Shaping a nanobody against ribonuclease P protein component 4

A tyrosine sits on a helix of ribonuclease P protein component 4 from Cuniculiplasma, offering a broad aromatic ring with a polar tip. Around it lie greasy side chains, several charges and a short loop. This patch is the site for a nanobody of 121 residues.

The target sequence, which may be one domain of the protein: MKPNKNETRNVALKRIDYLYNLMNSESVVPKSEIVKQIEKLSVRFDITLSKNIKRSYCKNCKYPYEHNYRLRIKKGKVLVTCLNCNNIRRFDISH

The starting nanobody: QVQLQESGGGLVQPGGSLRLSCAASGRIDSDYLMSWFRQAPGKEREFVAVALVDIDENFYADSVQGRFTVSRDDAKNTVYLQMNSLKPEDTAVYYCAISDETNRNPSETYWGQGTQVTVSS

Backbone model:
């Protein structure tokens, strides 16, 4: 049975963990669809995803980076280019 | 060895409904991920829906979210796809797939033969 929308945040956290493990496994379900579902649960239950999860995938195409990225450092920022969709993500080095 | 047979496809008008079934022959002794994919002419096969086993968190491609519902009947080794509010862009051959999540081996995924869904006035 699919969980009720009124389920607690603890149930949602278990589901996010399951989906993260599924994302890291080999399956026929596209990894980008798994990532989108993780994000939907995060929004629905007001859950802040861990840095490990948030930094593991491209925000534009929702595909896991794994080895599909290029790193550059320019003007005190880290630039991460997704090699799947060419989107560039920027964040400050000072952190 | 598992063999899959889809059924329930057909011709339907926009706004209509269809219910697809996918029956598995053979015994399923471990947890299996059951999913639906579709392929329109000239396009790559795309994900539609997945029915998870150990966690009740079925999910869907954005294009079908809110219109399609996947369910399973483990006693009959059958997965269903209820398709409502059908649109011409839903026209495709629909495939079911079963994979063994405990083994996590894509080479052991079993695919059905497909059933045609055509949505047209």
């Amino acid at each position: 049975m699919k969980p009720n929308k009124n389920e607690t945040r603890n149930v949602a956290l278990k589901r996010i963990d399951y989906l993260y493990n599924l994302m890291n496994s080999e399956s026929v379900v596209p990894k980008s669809e798994i990532v989108k579902q993780i994000e939907k649960l995060s929004v629905r239950f007001d859950i802040t995803l861990s840095k490990n999860i948030k930094r593991s995938y491209c925000k534009n195409c929702k595909y896991p980076y794994e080895h599909n990225y290029r790193l550059r450092i320019k003007k005190g920022k880290v630039l991460v280019t997704c090699l799947n969709c060419n989107n560039i993500r920027r964040f400050d080095i000072s952190h | 060895q598992v063999q899959l047979q889809e059924s329930g496809g057909g011709l339907v008008q926009p706004g209509g409904s269809l219910r697809l079934s996918c029956a598995a022959s053979g015994r399923i002794d471990s947890d299996y991920l059951m999913s639906w994919f579709r392929q329109a002419p000239g396009k790559e096969r795309e994900f539609v829906a997945v029915a998870l086993v150990d966690i009740d968190e079925n999910f869907y491609a954005d294009s079908v979210q809110g219109r399609f519902t996947v369910s399973r009947d483990d006693a009959k080794n059958t997965v269903y796809l209820q398709m409502n509010s059908l649109k011409p862009e839903d026209t495709a051959v629909y495939y079911c797939a079963i994979s063994d999540e405990t083994n996590r081996n894509p080479s052991e995924t079993y695919w059905g033969q497909g059933t045609q869904v055509t949505v047209s006035s």

Every structure and effect described here comes from a computer prediction of how the two chains meet, and nothing has been measured. Residues are numbered sequentially along each chain, not by an antibody scheme.

That tyrosine is the target's Tyr18. At the start, the nanobody's CDR2 loop covers it with Leu52 and Ile55, pairs Glu57 with the target's Arg15, and lays Phe59 across two helices. Framework residues and CDR3 meet the target loop running from Glu26 to Pro30. Each step alters the nanobody in the best design so far and is judged against that design.

Step 1. I55D+F59N is predicted to weaken binding sharply. The nanobody's Ile55 lies against the target's Arg15 and Tyr18, while Phe59 spans Leu19, Val29, Glu33, Ile34 and Gln37. With both replaced by polar residues, no reliable binding pose emerges. The loss of hydrophobic cover is a likely cause, and the starting design stays.

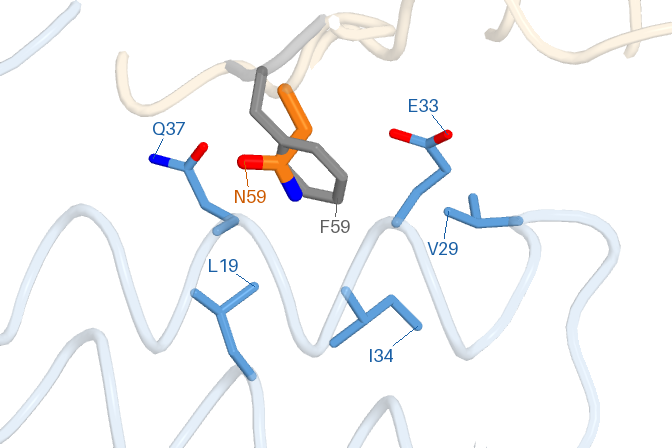
F59N laid onto the earlier pose, with the old side chain gray, the new one orange, and target residues Leu19, Val29, Glu33, Ile34 and Gln37 blue. These views use one predicted model apiece and draw its polar contacts as dashes; a bond that most other predictions lack is treated as absent in the text.

Step 2. E57P+F59I gives a poorer predicted binder and is dropped. The nanobody's Glu57 forms a salt bridge with the target's Arg15 and a hydrogen bond with Gln37, which proline cannot supply. Isoleucine keeps position 59 greasy but lacks the ring's reach. The variant's pose is uncertain, and either change could be responsible.

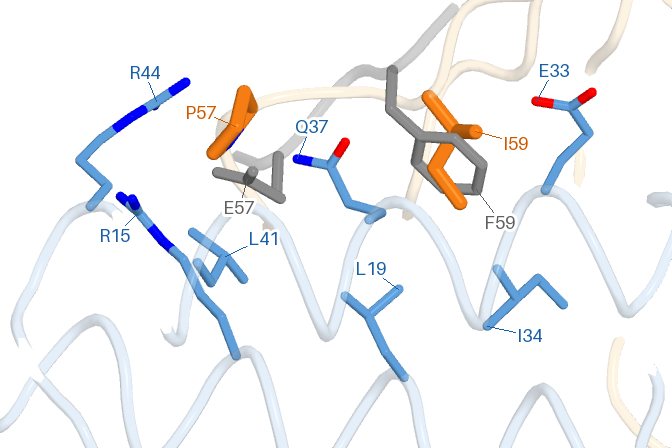
F59I and E57P near the target's Arg15, Leu19, Ile34 and Gln37.

Step 3. S35A+D56T leaves predicted binding about the same. Position 35, in CDR1, only grazes the target's Val28 as either serine or alanine. The nanobody's Thr56 settles against Arg15 and Tyr18, where aspartate hardly reached Arg15, but its neighbor Glu57 loses the hydrogen bond to Gln37. Such gains and losses may cancel, and neither change is kept.

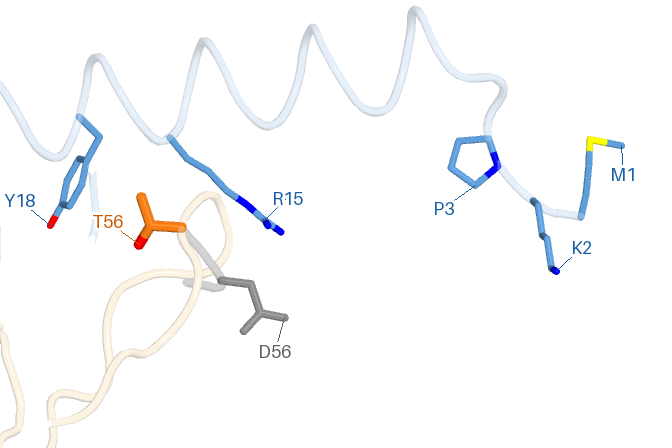
D56T beside the target's Arg15 and Tyr18.

Step 4. N58S+T109G is expected to reduce affinity greatly, so it is set aside. The nanobody's Asn58 has no lasting contact with the target, whereas Thr109 in CDR3 rests on the target's Val28. Glycine removes that side chain and may loosen the loop, making it the likelier culprit, though there is no dependable pose to check.

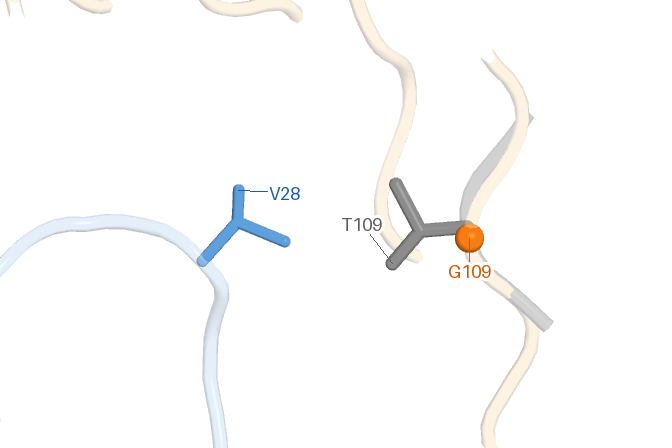
T109G laid onto the earlier pose, next to the target's Val28.

Step 5. With D56N+T109W, the nanobody is expected to be a much weaker binder, and no convincing pose appears. Asparagine is a mild substitute for Asp56, which only brushes the target's Arg15. Tryptophan is far bulkier than Thr109 and may not fit beside the target's Val28. Together with step 4, this suggests that position 109 suits a modest side chain. Threonine stays.

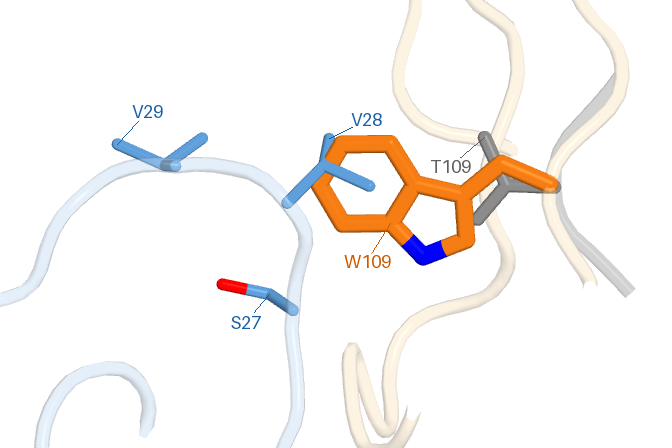
T109W laid onto the earlier pose, by the target's Ser27, Val28 and Val29.

Step 6. S35R+F59Y is predicted to diminish binding severely and is discarded. Arginine puts a long, charged side chain where a small serine skims the target's Val28. Tyrosine adds a hydroxyl to the ring that sits among the target's Leu19, Val29 and Ile34. Either could crowd the interface, and the model finds no arrangement it can trust.

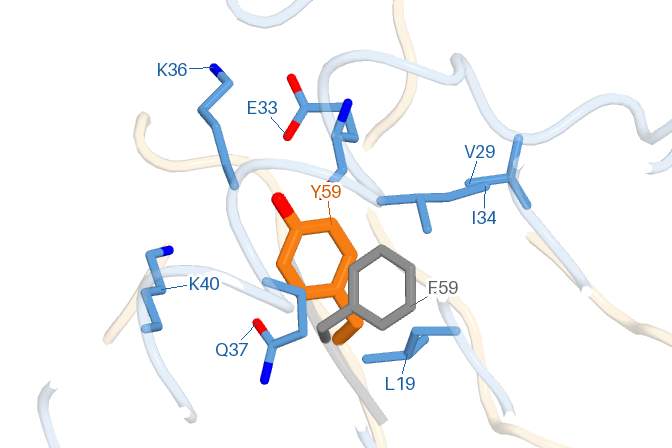
F59Y laid onto the earlier pose, among target residues including Leu19, Val29, Glu33 and Ile34.

Step 7. L33P+L52Y makes a poorer predicted binder. The nanobody's Leu33 in CDR1 touches the target's Leu22, and Leu52 leans on Tyr18. Proline constrains the backbone and tyrosine demands extra room, so both hydrophobic contacts may suffer, but the pose is too doubtful to tell. The starting design remains the best so far.

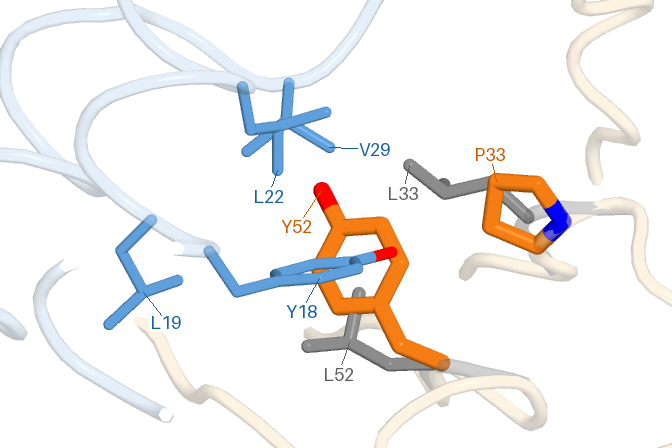
L52Y and L33P laid onto the earlier pose, near the target's Tyr18, Leu19, Leu22 and Val29.

Step 8. S99E+P106T is predicted to strengthen binding. In CDR3, Ser99 scarcely reaches the target's Val28, but the longer glutamate lies along Ser27 and Val28, hydrogen bonding to Ser27 and to the backbone of Val28. Thr106 gives up proline's contact with the target's Glu26, while the nanobody's Asp54 comes to rest on Tyr18. Glutamate is the plausible source of the gain, since a loop's exposed backbone suits a hydrogen bond acceptor. Both changes carry forward.

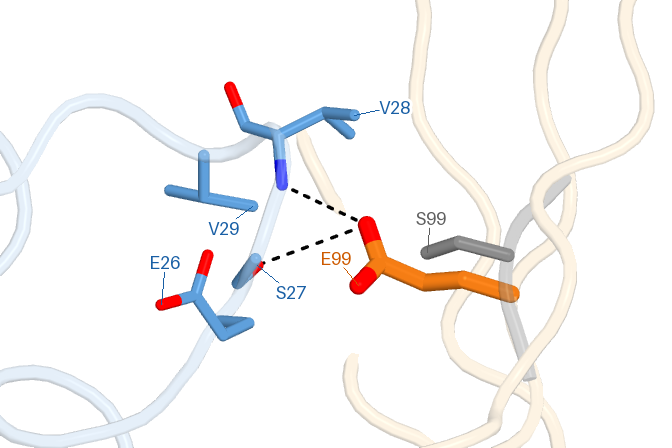
S99E against the target loop from Glu26 to Val29.

Step 9. D54V+N58T is expected to enhance affinity. Position 54 sits on the target's Tyr18 before and after, and position 58 stays out of steady contact, so the contacts alone do not explain the gain. An aromatic face may simply prefer valine to a negative charge, or threonine may help shape CDR2. This becomes the best design so far.

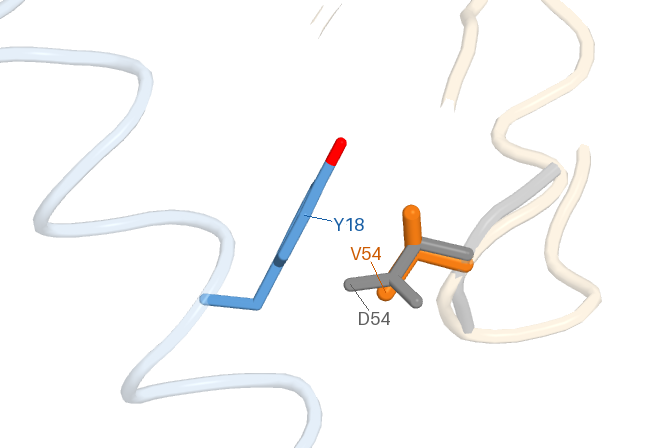
D54V beside the target's Tyr18.

Step 10. L33F+F59Y yields a far poorer predicted binder, with no credible pose, and is not kept. Both changes enlarge side chains already touching the target, one at Leu22 and the other around Leu19, Val29 and Ile34. Tyr59 also featured in step 6, which suggests its hydroxyl is unwelcome, although it is never tested alone.

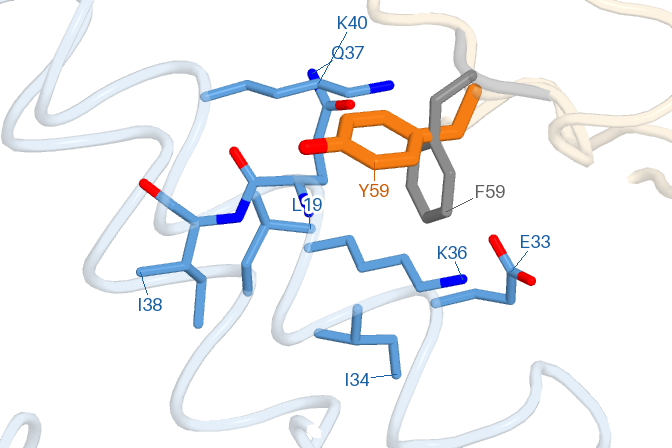
F59Y laid onto the earlier pose, with target residues including Leu19, Glu33, Ile34 and Gln37.

Step 11. I55Y+E99D is predicted to weaken binding. The shorter Asp99 keeps the hydrogen bonds to the target's Ser27 and Val28 but no longer packs against them. Tyr55 still covers Arg15 and Tyr18 and also reaches Lys14, yet the backbone hydrogen bonds that the nanobody's positions 55 and 56 had formed with Arg15 disappear. Either loss could matter, so Ile55 and Glu99 remain.

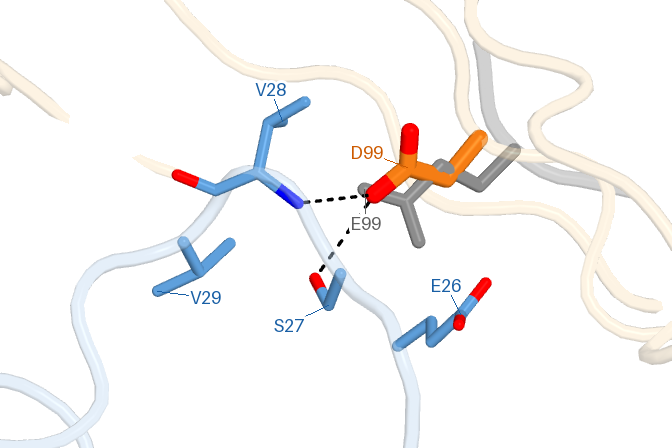
E99D alongside the target's Glu26, Ser27, Val28 and Val29.

Step 12. L52V+S107A makes little difference to expected affinity. Valine keeps leucine's contact with the target's Tyr18, and the nanobody's Ile55 now also meets Leu19. In CDR3, alanine gives up only a glancing touch on the target's Glu26. Position 52 seems to accept a smaller greasy residue, but the best design so far stands.

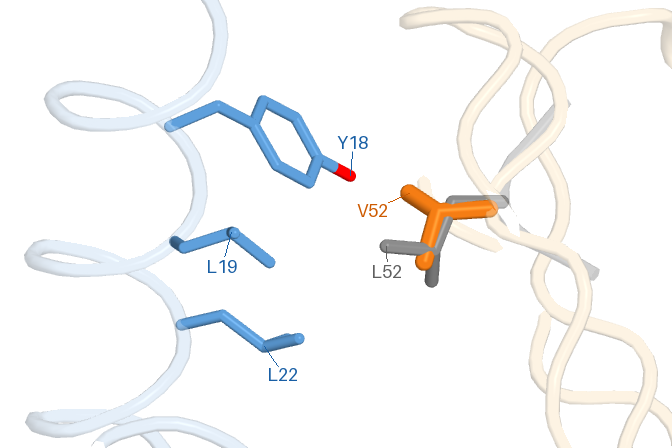
L52V near the target's Tyr18, Leu19 and Leu22.

Step 13. For L52M+S107K, predicted binding is again essentially unchanged. The flexible Met52 leaves the target's Tyr18 for Leu19 and Leu22, Lys107 hydrogen bonds to the target's Ser25, and Ile55 again reaches Leu19. One hydrophobic contact appears to substitute for another, with no evident net benefit from the new hydrogen bond. Neither change carries forward.

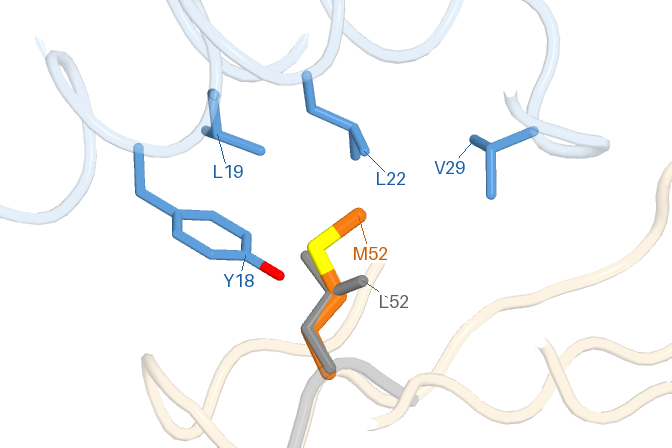
L52M among the target's Tyr18, Leu19, Leu22 and Val29.

Step 14. L52I+V54R is predicted to boost binding, and both changes are kept. Each position still rests on the target's Tyr18. The nanobody's Ile55 gains contact with Leu19, but it did so in steps 12 and 13 without benefit, so the contacts leave the gain unexplained. Arginine can lay its flat, positive tip over an aromatic ring, which may suit Tyr18, though isoleucine could equally contribute.

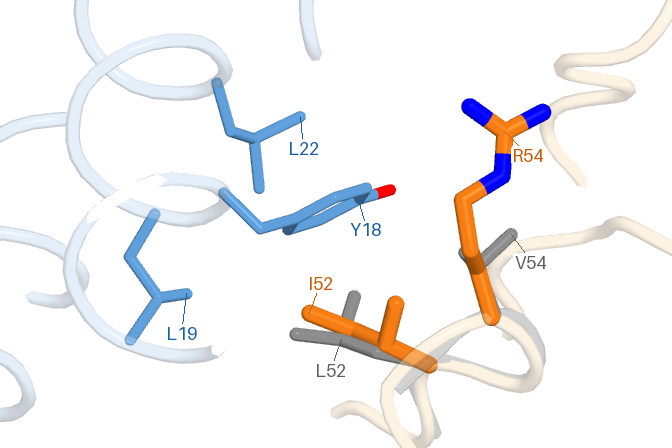
L52I and V54R beside the target's Tyr18, Leu19 and Leu22.

Step 15. S35N+F59G is expected to be a weaker binder and is dropped. Asn35 skims the target's Val28 and Val29 as serine does, but Gly59 loses the ring's hold on Leu19, Val29 and Ile34. The nanobody's Phe47 comes off Val29, and Glu57 trades its salt bridge with Arg15 for bridges to Lys40 and Arg44. These apparently cannot make up for the missing ring.

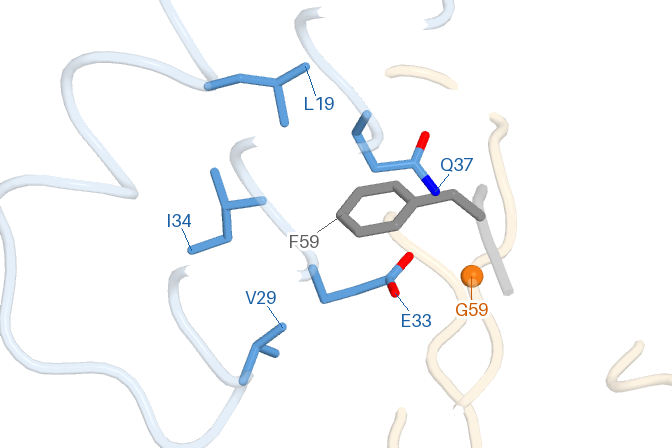
F59G facing the target's Leu19, Val29, Glu33, Ile34 and Gln37.

Step 16. L33G+F59S is predicted to diminish binding greatly and is also dropped. Gly33 no longer holds the target's Leu22, and Ser59 offers only a hydrogen bond to Glu33 in place of broad packing. The nanobody's Phe47 and Ile52 also lose the target's Val29 and Tyr18, respectively. Stripping away both hydrophobic side chains probably unsettles their neighbors too.

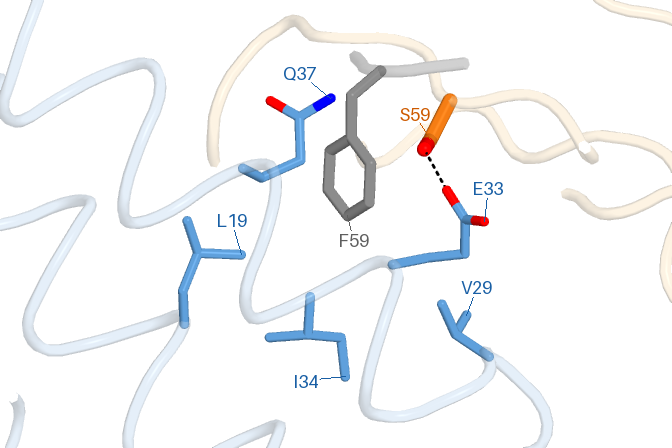
F59S facing the target's Leu19, Val29, Glu33, Ile34 and Gln37.

The best design overall comes from step 14 and carries L52I+D54R+N58T+S99E+P106T relative to the start. It is a far better predicted binder, although its modelled interface is only moderately confident.

Its sequence: QVQLQESGGGLVQPGGSLRLSCAASGRIDSDYLMSWFRQAPGKEREFVAVAIVRIDETFYADSVQGRFTVSRDDAKNTVYLQMNSLKPEDTAVYYCAIEDETNRNTSETYWGQGTQVTVSS

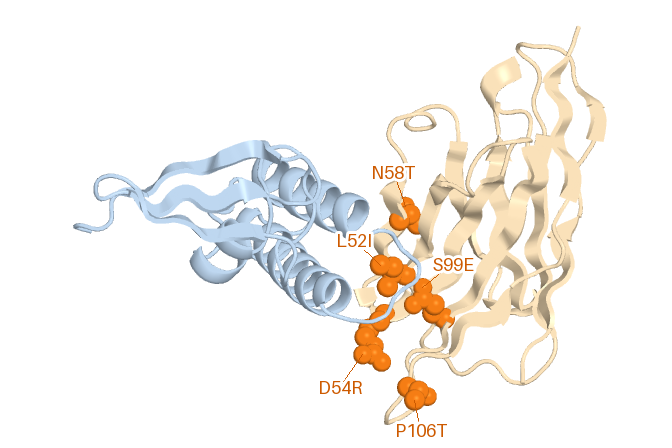
The whole final complex, with the target pale blue, the nanobody pale orange, and side chains that differ from the start as orange spheres.

So what does this target want? Because changes come in pairs, lessons about single positions are inferences. The predictions favor phenylalanine at nanobody position 59, covering the target's Leu19, Val29 and Ile34, with Phe47 also on Val29 and Leu33 on Leu22. Every variant that replaces Phe59 or Leu33 fares worse. Around the target's Tyr18, they favor aliphatic residues at 52 and 55, with valine or arginine rather than aspartate at 54. In the final model, the nanobody's Glu101 also hydrogen bonds to that tyrosine.

At the target loop, the predictions favor glutamate at 99, long enough both to pack and to hydrogen bond, while Phe37, Thr109 and Trp111 surround the target's Val28. Acidic residues suit the basic rim, where the nanobody's Glu57 pairs with Arg15 and Asp62 with Lys36 and Lys40. They argue against shrinking the hydrophobic center or making it polar, against either glycine or great bulk at 109, and against counting on new polar contacts to replace lost packing.